# Designing a minibinder for a SUKH-4 immunity protein

The target is a SUKH-4 immunity protein from a Pseudonocardiaceae toxin-antitoxin system.

Target sequence: MTRYTEHQVAVIDNPAARATLTSTGLPDTDAVSFRAAPTITAWDRDPDYAVLGFWNLDEIPVVVHRAEGSVFTAPPWSDEMDPLNASVAAFADSLAAVEGAKPLSKARYGTNANAGDQVHALLRAIDAETLADPYSFWQAVVDDIKSGVYV

Starting binder: MSPKSRASSNLGGEMGRKIKEILLILYDESDANIEEKKARVRELFDEAVEKYLRINRREFLEWLRERAKTEKMKAFLDQMIAELDAQ

This is the structural model for those sequences.
């Protein structure tokens, strides 16, 4: 769990995003290989965004629009960003929901399909729009849980 | 919410896992089993790019090439780039 001071999030203009970062913070999650940035800084590629952290061995940035508070994945091999969550709170809650669903074992859920269905329900309750896209990051996480990859 | 790229968003699943596996192979400082590593990287790359229409294959290969730790893997990725240019 990385919790920020007001100075560490000064680059964020959106009040709800600042409130989330200073009160709840961002969890590191092994389940989806997320590591929170130690300080929130403007993104070098587009300073309208700030870096929240990274997926996959610190290679893939997760960014937030400083004013609007919407969260994106920014693949470094692309000029385009992928919508991730409507808000920093939704992103933090989604990370926490997947981490809290561990262990993703048959002892807990009976089947991989049931584990995926339960995580799907949690993520949809947090941010329905991100689950409406069958190619979204979070839908792909659900699909992997159902397939048994997260054993 | 802005319009979404269909191809890039699958990073939470199959594409993300393939990229992570490629990166782990490229970060290996040893050339042990180099021919198996080359074959696996090519297989993973082909699978990853097949599903994602918006991925620029050259930019992705160049990004991977920057991350390779051995000269043999760098040369292999240069060969893959040359193959792409020949198409």
């Amino acid at each position: 769990m990385t919790r920020y001071t007001e100075h560490q999030v000064a680059v964020i203009d959106n009040p709800a995003a600042r409130a989330t970062l200073t009160s709840t913070g961002l969890p590191d999650t092994d389940a989806v290989s997320f590591r929170a940035a130690p300080t929130i800084t403007a993104w070098d590629r587009d300073p309208d965004y700030a870096v929240l952290g990274f997926w996959n061995l610190d290679e893939i940035p997760v960014v937030v629009h400083r004013a609007e508070g919407s969260v994106f994945t920014a693949p470094p091999w692309s000029d385009e960003m992928d919508p991730l969550n409507a808000s920093v709170a939704a992103f933090a809650d989604s990370l926490a929901a997947v981490e809290g669903a561990k262990p993703l074992s048959k002892a807990r859920y009976g089947t991989n399909a049931n584990a995926g269905d339960q995580v799907h329900a949690l993520l949809r309750a947090i941010d329905a729009e991100t689950l409406a896209d069958p190619y979204s990051f979070w839908q792909a996480v659900v699909d992997d849980i159902k397939s048994g990859v997260y054993v | 919410m802005s319009p979404k790229s269909r191809a890039s968003s699958n990073l939470g699943g199959e594409m993300g896992r393939k990229i992570k596996e490629i990166l782990l192979i490229l970060y290996d400082e040893s050339d042990a089993n180099i021919e198996e590593k080359k074959a696996r990287v090519r297989e993973l790359f082909d699978e990853a790019v097949e599903k994602y229409l918006r991925i620029n294959r050259r930019e992705f290969l160049e990004w991977l090439r920057e991350r390779a730790k051995t000269e043999k893997m760098k040369a292999f990725l240069d060969q893959m780039i040359a193959e792409l240019d020949a198409q």

Every structure here, and every verdict on whether binding rises, falls or holds, is computed rather than measured.

## The binder's N-terminal loop

Q: Is the R6F mutant predicted to bind worse than the starting design?

A: No, about equally. The binder's R6 rests against the target's Y135, while phenylalanine only grazes Y135 and D133. That arginine contact seems dispensable, and the starting design remains the current lead.

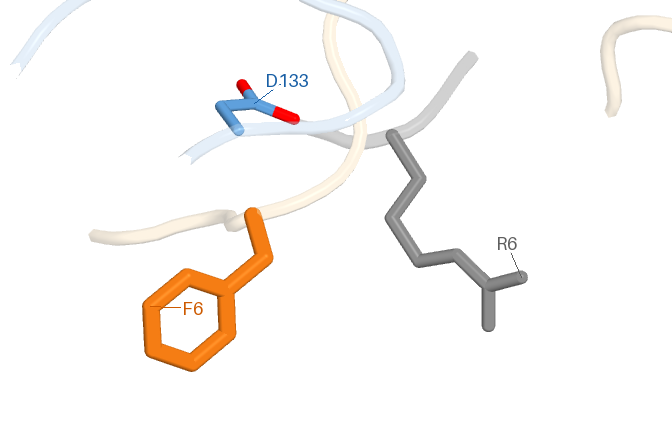
R6F near the target's D133, with the old side chain in gray, the new one in orange and target residues in blue. In every panel, a dashed line is a polar contact in that particular model; some don't hold up in repeat predictions, and the text doesn't count them.

Q: Is the predicted effect of S5M on affinity positive, negative or null?

A: Null, so it is not kept. Serine hardly reaches the target's E80, whereas methionine lies against its F72, M81 and P83. The binder's L11 loses contact with the target's P75, which may offset the gain.

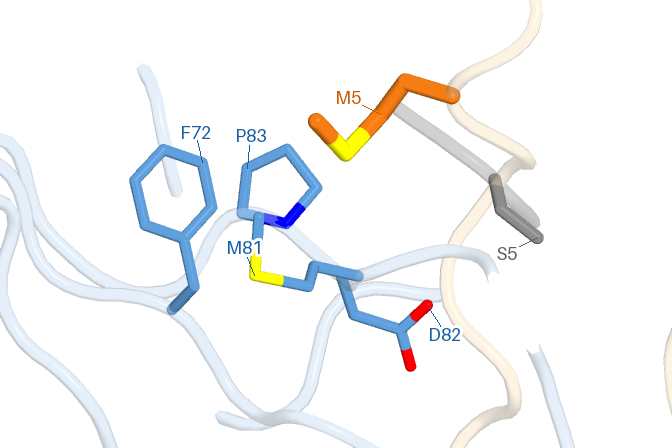
S5M with the target's F72, M81, D82 and P83.

Q: Following G12L, how does the binder compare with the current lead?

A: It is predicted to bind far worse. The binder's G12 sits lightly against the target's F137, A140, V141, D144 and Y150. With leucine, no reliable binding arrangement emerges, probably because there is too little room for the side chain.

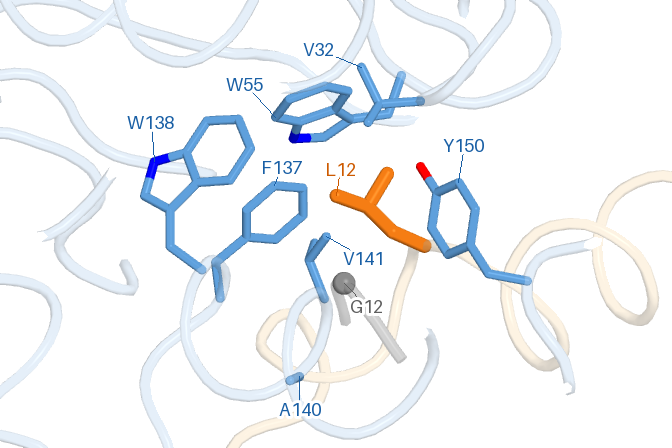
G12L among target residues including W55, F137, A140, V141 and Y150.

Q: Does P3Y weaken or strengthen the modelled association?

A: Neither, and the current lead stands. Proline has no consistent partner, while tyrosine meets the target's Y135, and the binder's S8 settles against the target's P75. Extra contact from the tip of the chain apparently adds little.

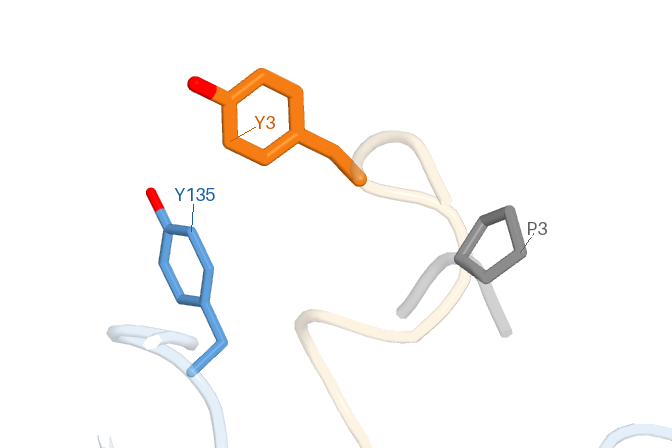
P3Y with the target's Y135.

## Helix 1 and the loop leading into it

Q: What is the expected consequence of L23K for binding?

A: Greatly reduced binding. L23, in the binder's helix 1, presses against the target's E59. Lysine might seem a natural partner for that glutamate, yet the mutant cannot be placed on the target with confidence. The position likely needs a nonpolar side chain that is easy to bury.

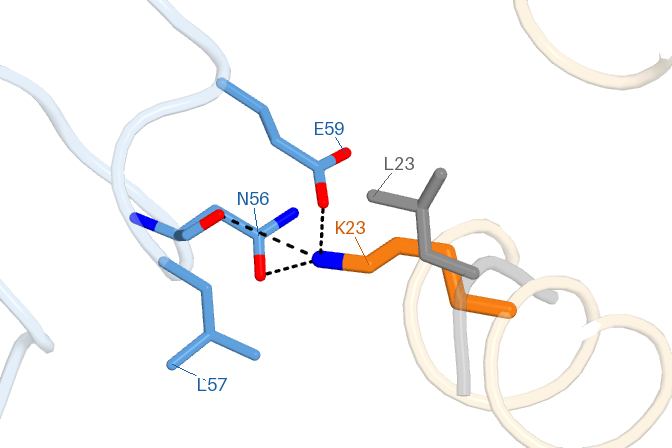
L23K with the target's N56, L57 and E59.

Q: Is N10L a gain-of-affinity substitution?

A: No, it reduces predicted affinity. The loop asparagine brushes the target's Y135 and A140, while leucine finds no lasting partner, although the binder's E14 gains a backbone hydrogen bond to the target's D144. These small changes do not readily explain the loss.

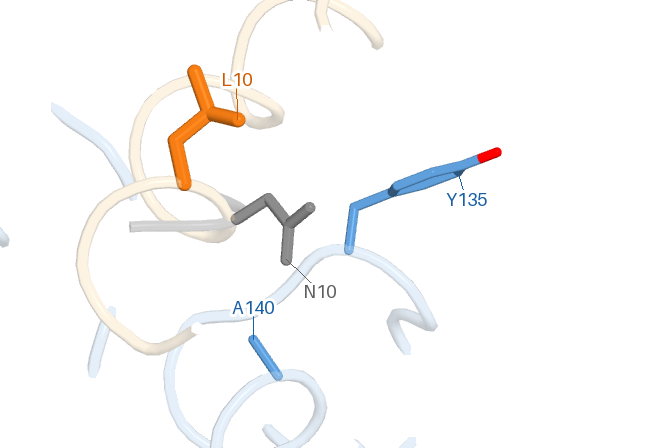
N10L with the target's Y135 and A140.

Q: Is the Y27E mutant expected to bind worse?

A: Yes, far worse. Y27, in the binder's helix 1, covers the target's L57 and E59 and hydrogen-bonds to E59. The mutant has no dependable docking geometry, plausibly because glutamate removes the ring and sets one negative charge beside another.

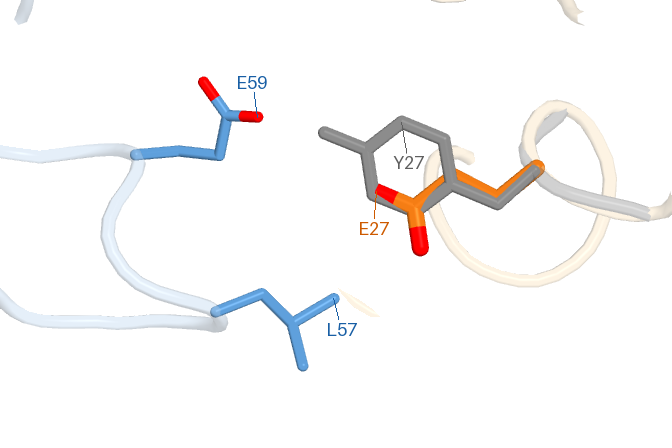
Y27E with the target's L57 and E59.

## Around the target's W77

Q: Is the computed effect of R54L on affinity positive, negative or null?

A: Strongly positive, and this mutant becomes the current lead. The binder's R54, in a loop, makes no persistent target contact, and leucine only skims the target's W77. However, the binder's own N56 and E59 now lie against W77, and its G12 backbone hydrogen-bonds to the target's Y150, though its L11 slips off the target's P75. The benefit may be indirect, with leucine helping the loop and helix 3 settle around the tryptophan.

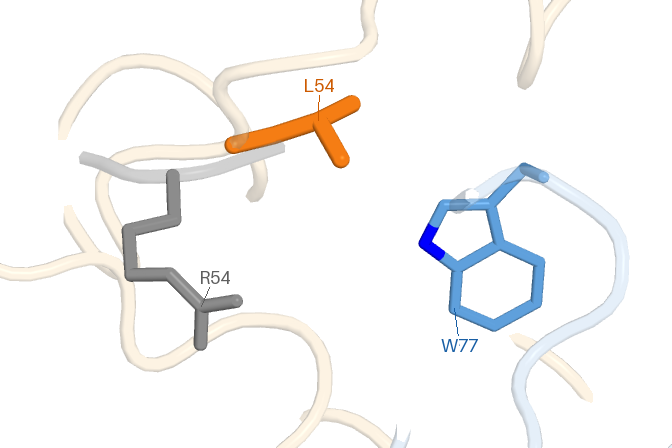
R54L with the target's W77.

Q: Following W63H, how does the binder compare with the current lead?

A: It is predicted to bind far worse. W63, in the binder's helix 3, spans the target's E59, P76 and W77. Histidine still reaches P76 and W77 and hydrogen-bonds to E59, but the binder's G12 loses its bond to the target's Y150, and its L23 leaves the target's L57. A small polar ring seems a poor replacement for tryptophan's broad surface.

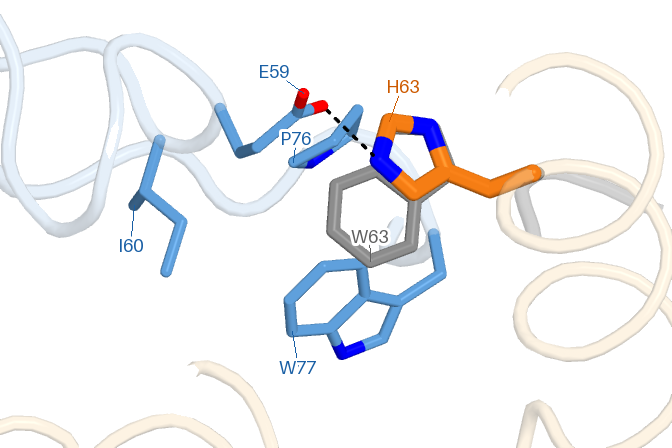
W63H with the target's E59, I60, P76 and W77.

## Facing the target's L57 and P75

Q: Does L23R weaken or strengthen the modelled association?

A: It weakens it sharply. In the current lead, the binder's L23 contacts both L57 and E59 of the target. Arginine, like lysine, leaves the complex poorly defined, suggesting that a nearby acid cannot make up for losing leucine's hydrophobic fit.

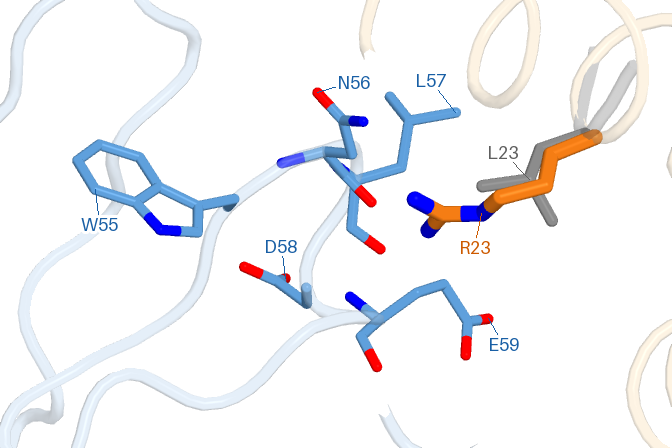
L23R with target residues W55 through E59.

Q: What is the expected consequence of L11E for binding?

A: Reduced binding. The binder's L11 nestles from its loop among the target's I60, W77 and F137. Glutamate retains I60 and F137, reaches W55 and P75, and hydrogen-bonds to T73, but loses W77 and approaches the negatively charged D82. The binder's S9 and L23 also lose packing contacts, and its E14 nears the target's acidic D144. Trading leucine for a charge in this largely nonpolar pocket probably costs more than the hydrogen bond repays.

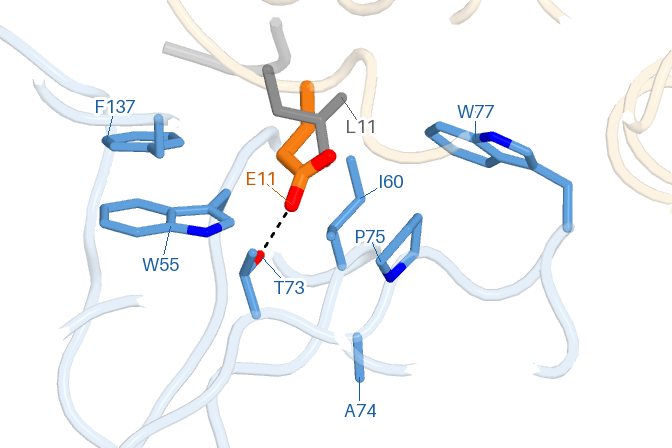
L11E among target residues including I60, T73, P75, W77 and F137.

Q: Is S8N a gain-of-affinity substitution?

A: Yes, predicted affinity improves, and S8N joins R54L in the current lead. The loop serine simply leans on the target's P75. Asparagine keeps that contact and hydrogen-bonds to the target's W77 and S78, while the binder's L11 regains P75. The longer polar side chain likely anchors the loop well enough to outweigh two losses: the binder's G12 bond to the target's Y150 and its K20 contact with the target's L57.

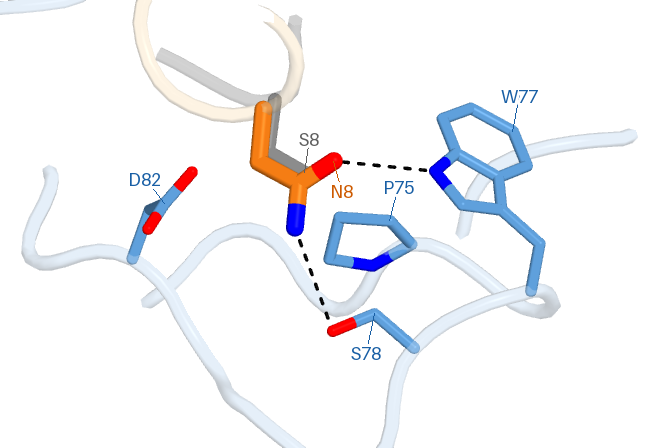
S8N with the target's P75, W77, S78 and D82.

## The acidic contacts and the F137 pocket

Q: Is the R67E mutant predicted to bind worse?

A: Yes, much worse. R67, in the binder's helix 3, lies along the target's E59 and forms a salt bridge with it. No trustworthy complex appears after the charge reversal, presumably because attraction becomes repulsion.

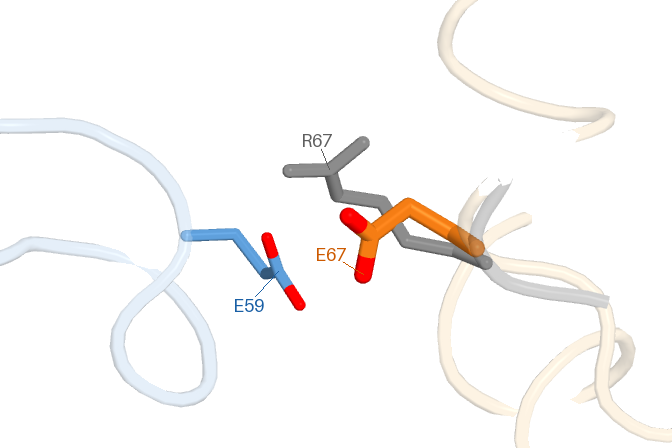
R67E with the target's E59.

Q: Is the predicted effect of G12Y on affinity positive, negative or null?

A: Strongly negative. The binder's glycine sits close to the target's F137, A140 and V141, and tyrosine, like leucine, leaves the binder's placement uncertain. Both results suggest that this spot needs glycine's small size or backbone flexibility.

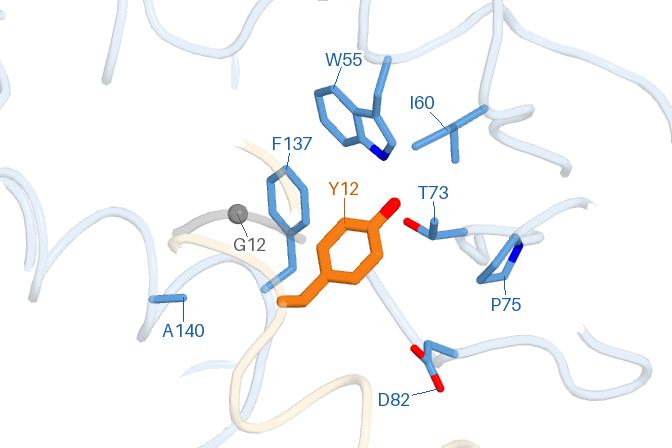
G12Y among target residues including W55, I60, F137 and A140.

Q: Following R17M, how does the binder compare with the current lead?

A: It is expected to bind far worse. R17, in the binder's helix 1, forms a salt bridge with the target's D144 and contacts V149. Methionine keeps only V149. The binder's G12 and E14 gain backbone hydrogen bonds to the target's Y150 and D144, respectively, but E14 also brings its negative charge near D144. The missing positive charge is the likely cause.

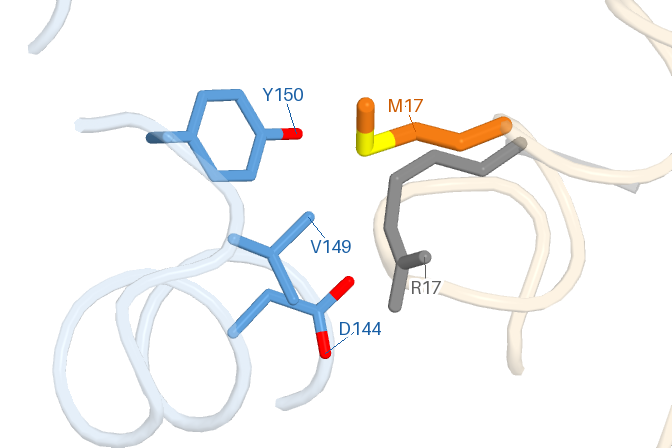
R17M with the target's D144, V149 and Y150.

Q: Does R67M weaken or strengthen the modelled association?

A: It weakens it, though less than R67E does. Methionine preserves the packing against the target's E59, and the binder's K20 regains the target's L57, but the salt bridge is gone. Together, the two substitutions suggest that positive is best here, neutral is costly and negative is worst.

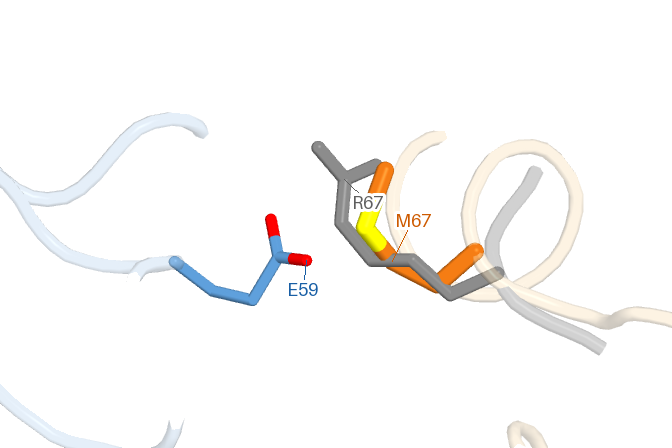
R67M with the target's E59.

Q: What is the expected consequence of L11A for binding?

A: Reduced binding. Leucine contacts the target's I60, P75, W77 and F137, while alanine keeps only I60 and W77 and adds a backbone hydrogen bond to the target's N56. The binder's K4 and R6 gain salt bridges to the target's D133 and D143, but its S9, R17 and K20 each lose a contact. As with glutamate, the pocket seems to miss leucine's hydrophobic bulk.

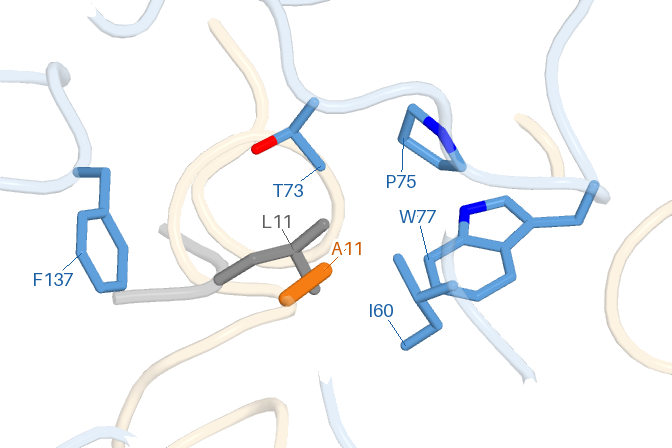
L11A with the target's I60, T73, P75, W77 and F137.

## What this target wants from a binder

The best design carries R54L and S8N and is predicted to bind far better than the starting one.

Final binder: MSPKSRANSNLGGEMGRKIKEILLILYDESDANIEEKKARVRELFDEAVEKYLLINRREFLEWLRERAKTEKMKAFLDQMIAELDAQ

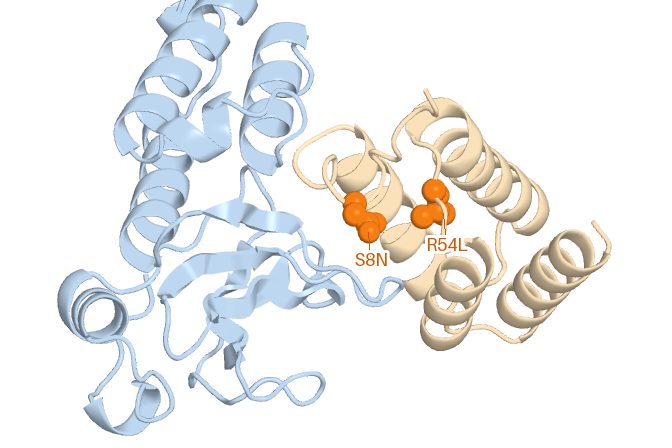
The final complex, with the target in pale blue, the binder in pale orange and the S8N and R54L side chains as orange spheres.

The predictions favor a binder that surrounds the target's W77. That means leucine at binder position 11, tryptophan at 63 and a hydrogen-bonding asparagine at 8, with leucine at 54 apparently helping indirectly. The binder's I19 and F60 also contact W77, though neither is tested.

Over the target's L57 and E59, they favor leucine at binder position 23 and tyrosine at 27. Arginines at 17 and 67 supply the positive charges for the target's D144 and E59, respectively.

They disfavor bulk at binder position 12, leucine at 10, charge at 11 or 23, an acid at 27 or 67, smaller side chains at 11 or 63, and the loss of either arginine's salt bridge. The substitutions tried at 3, 5 and 6 make little difference, so added contact alone is no guarantee of better predicted binding.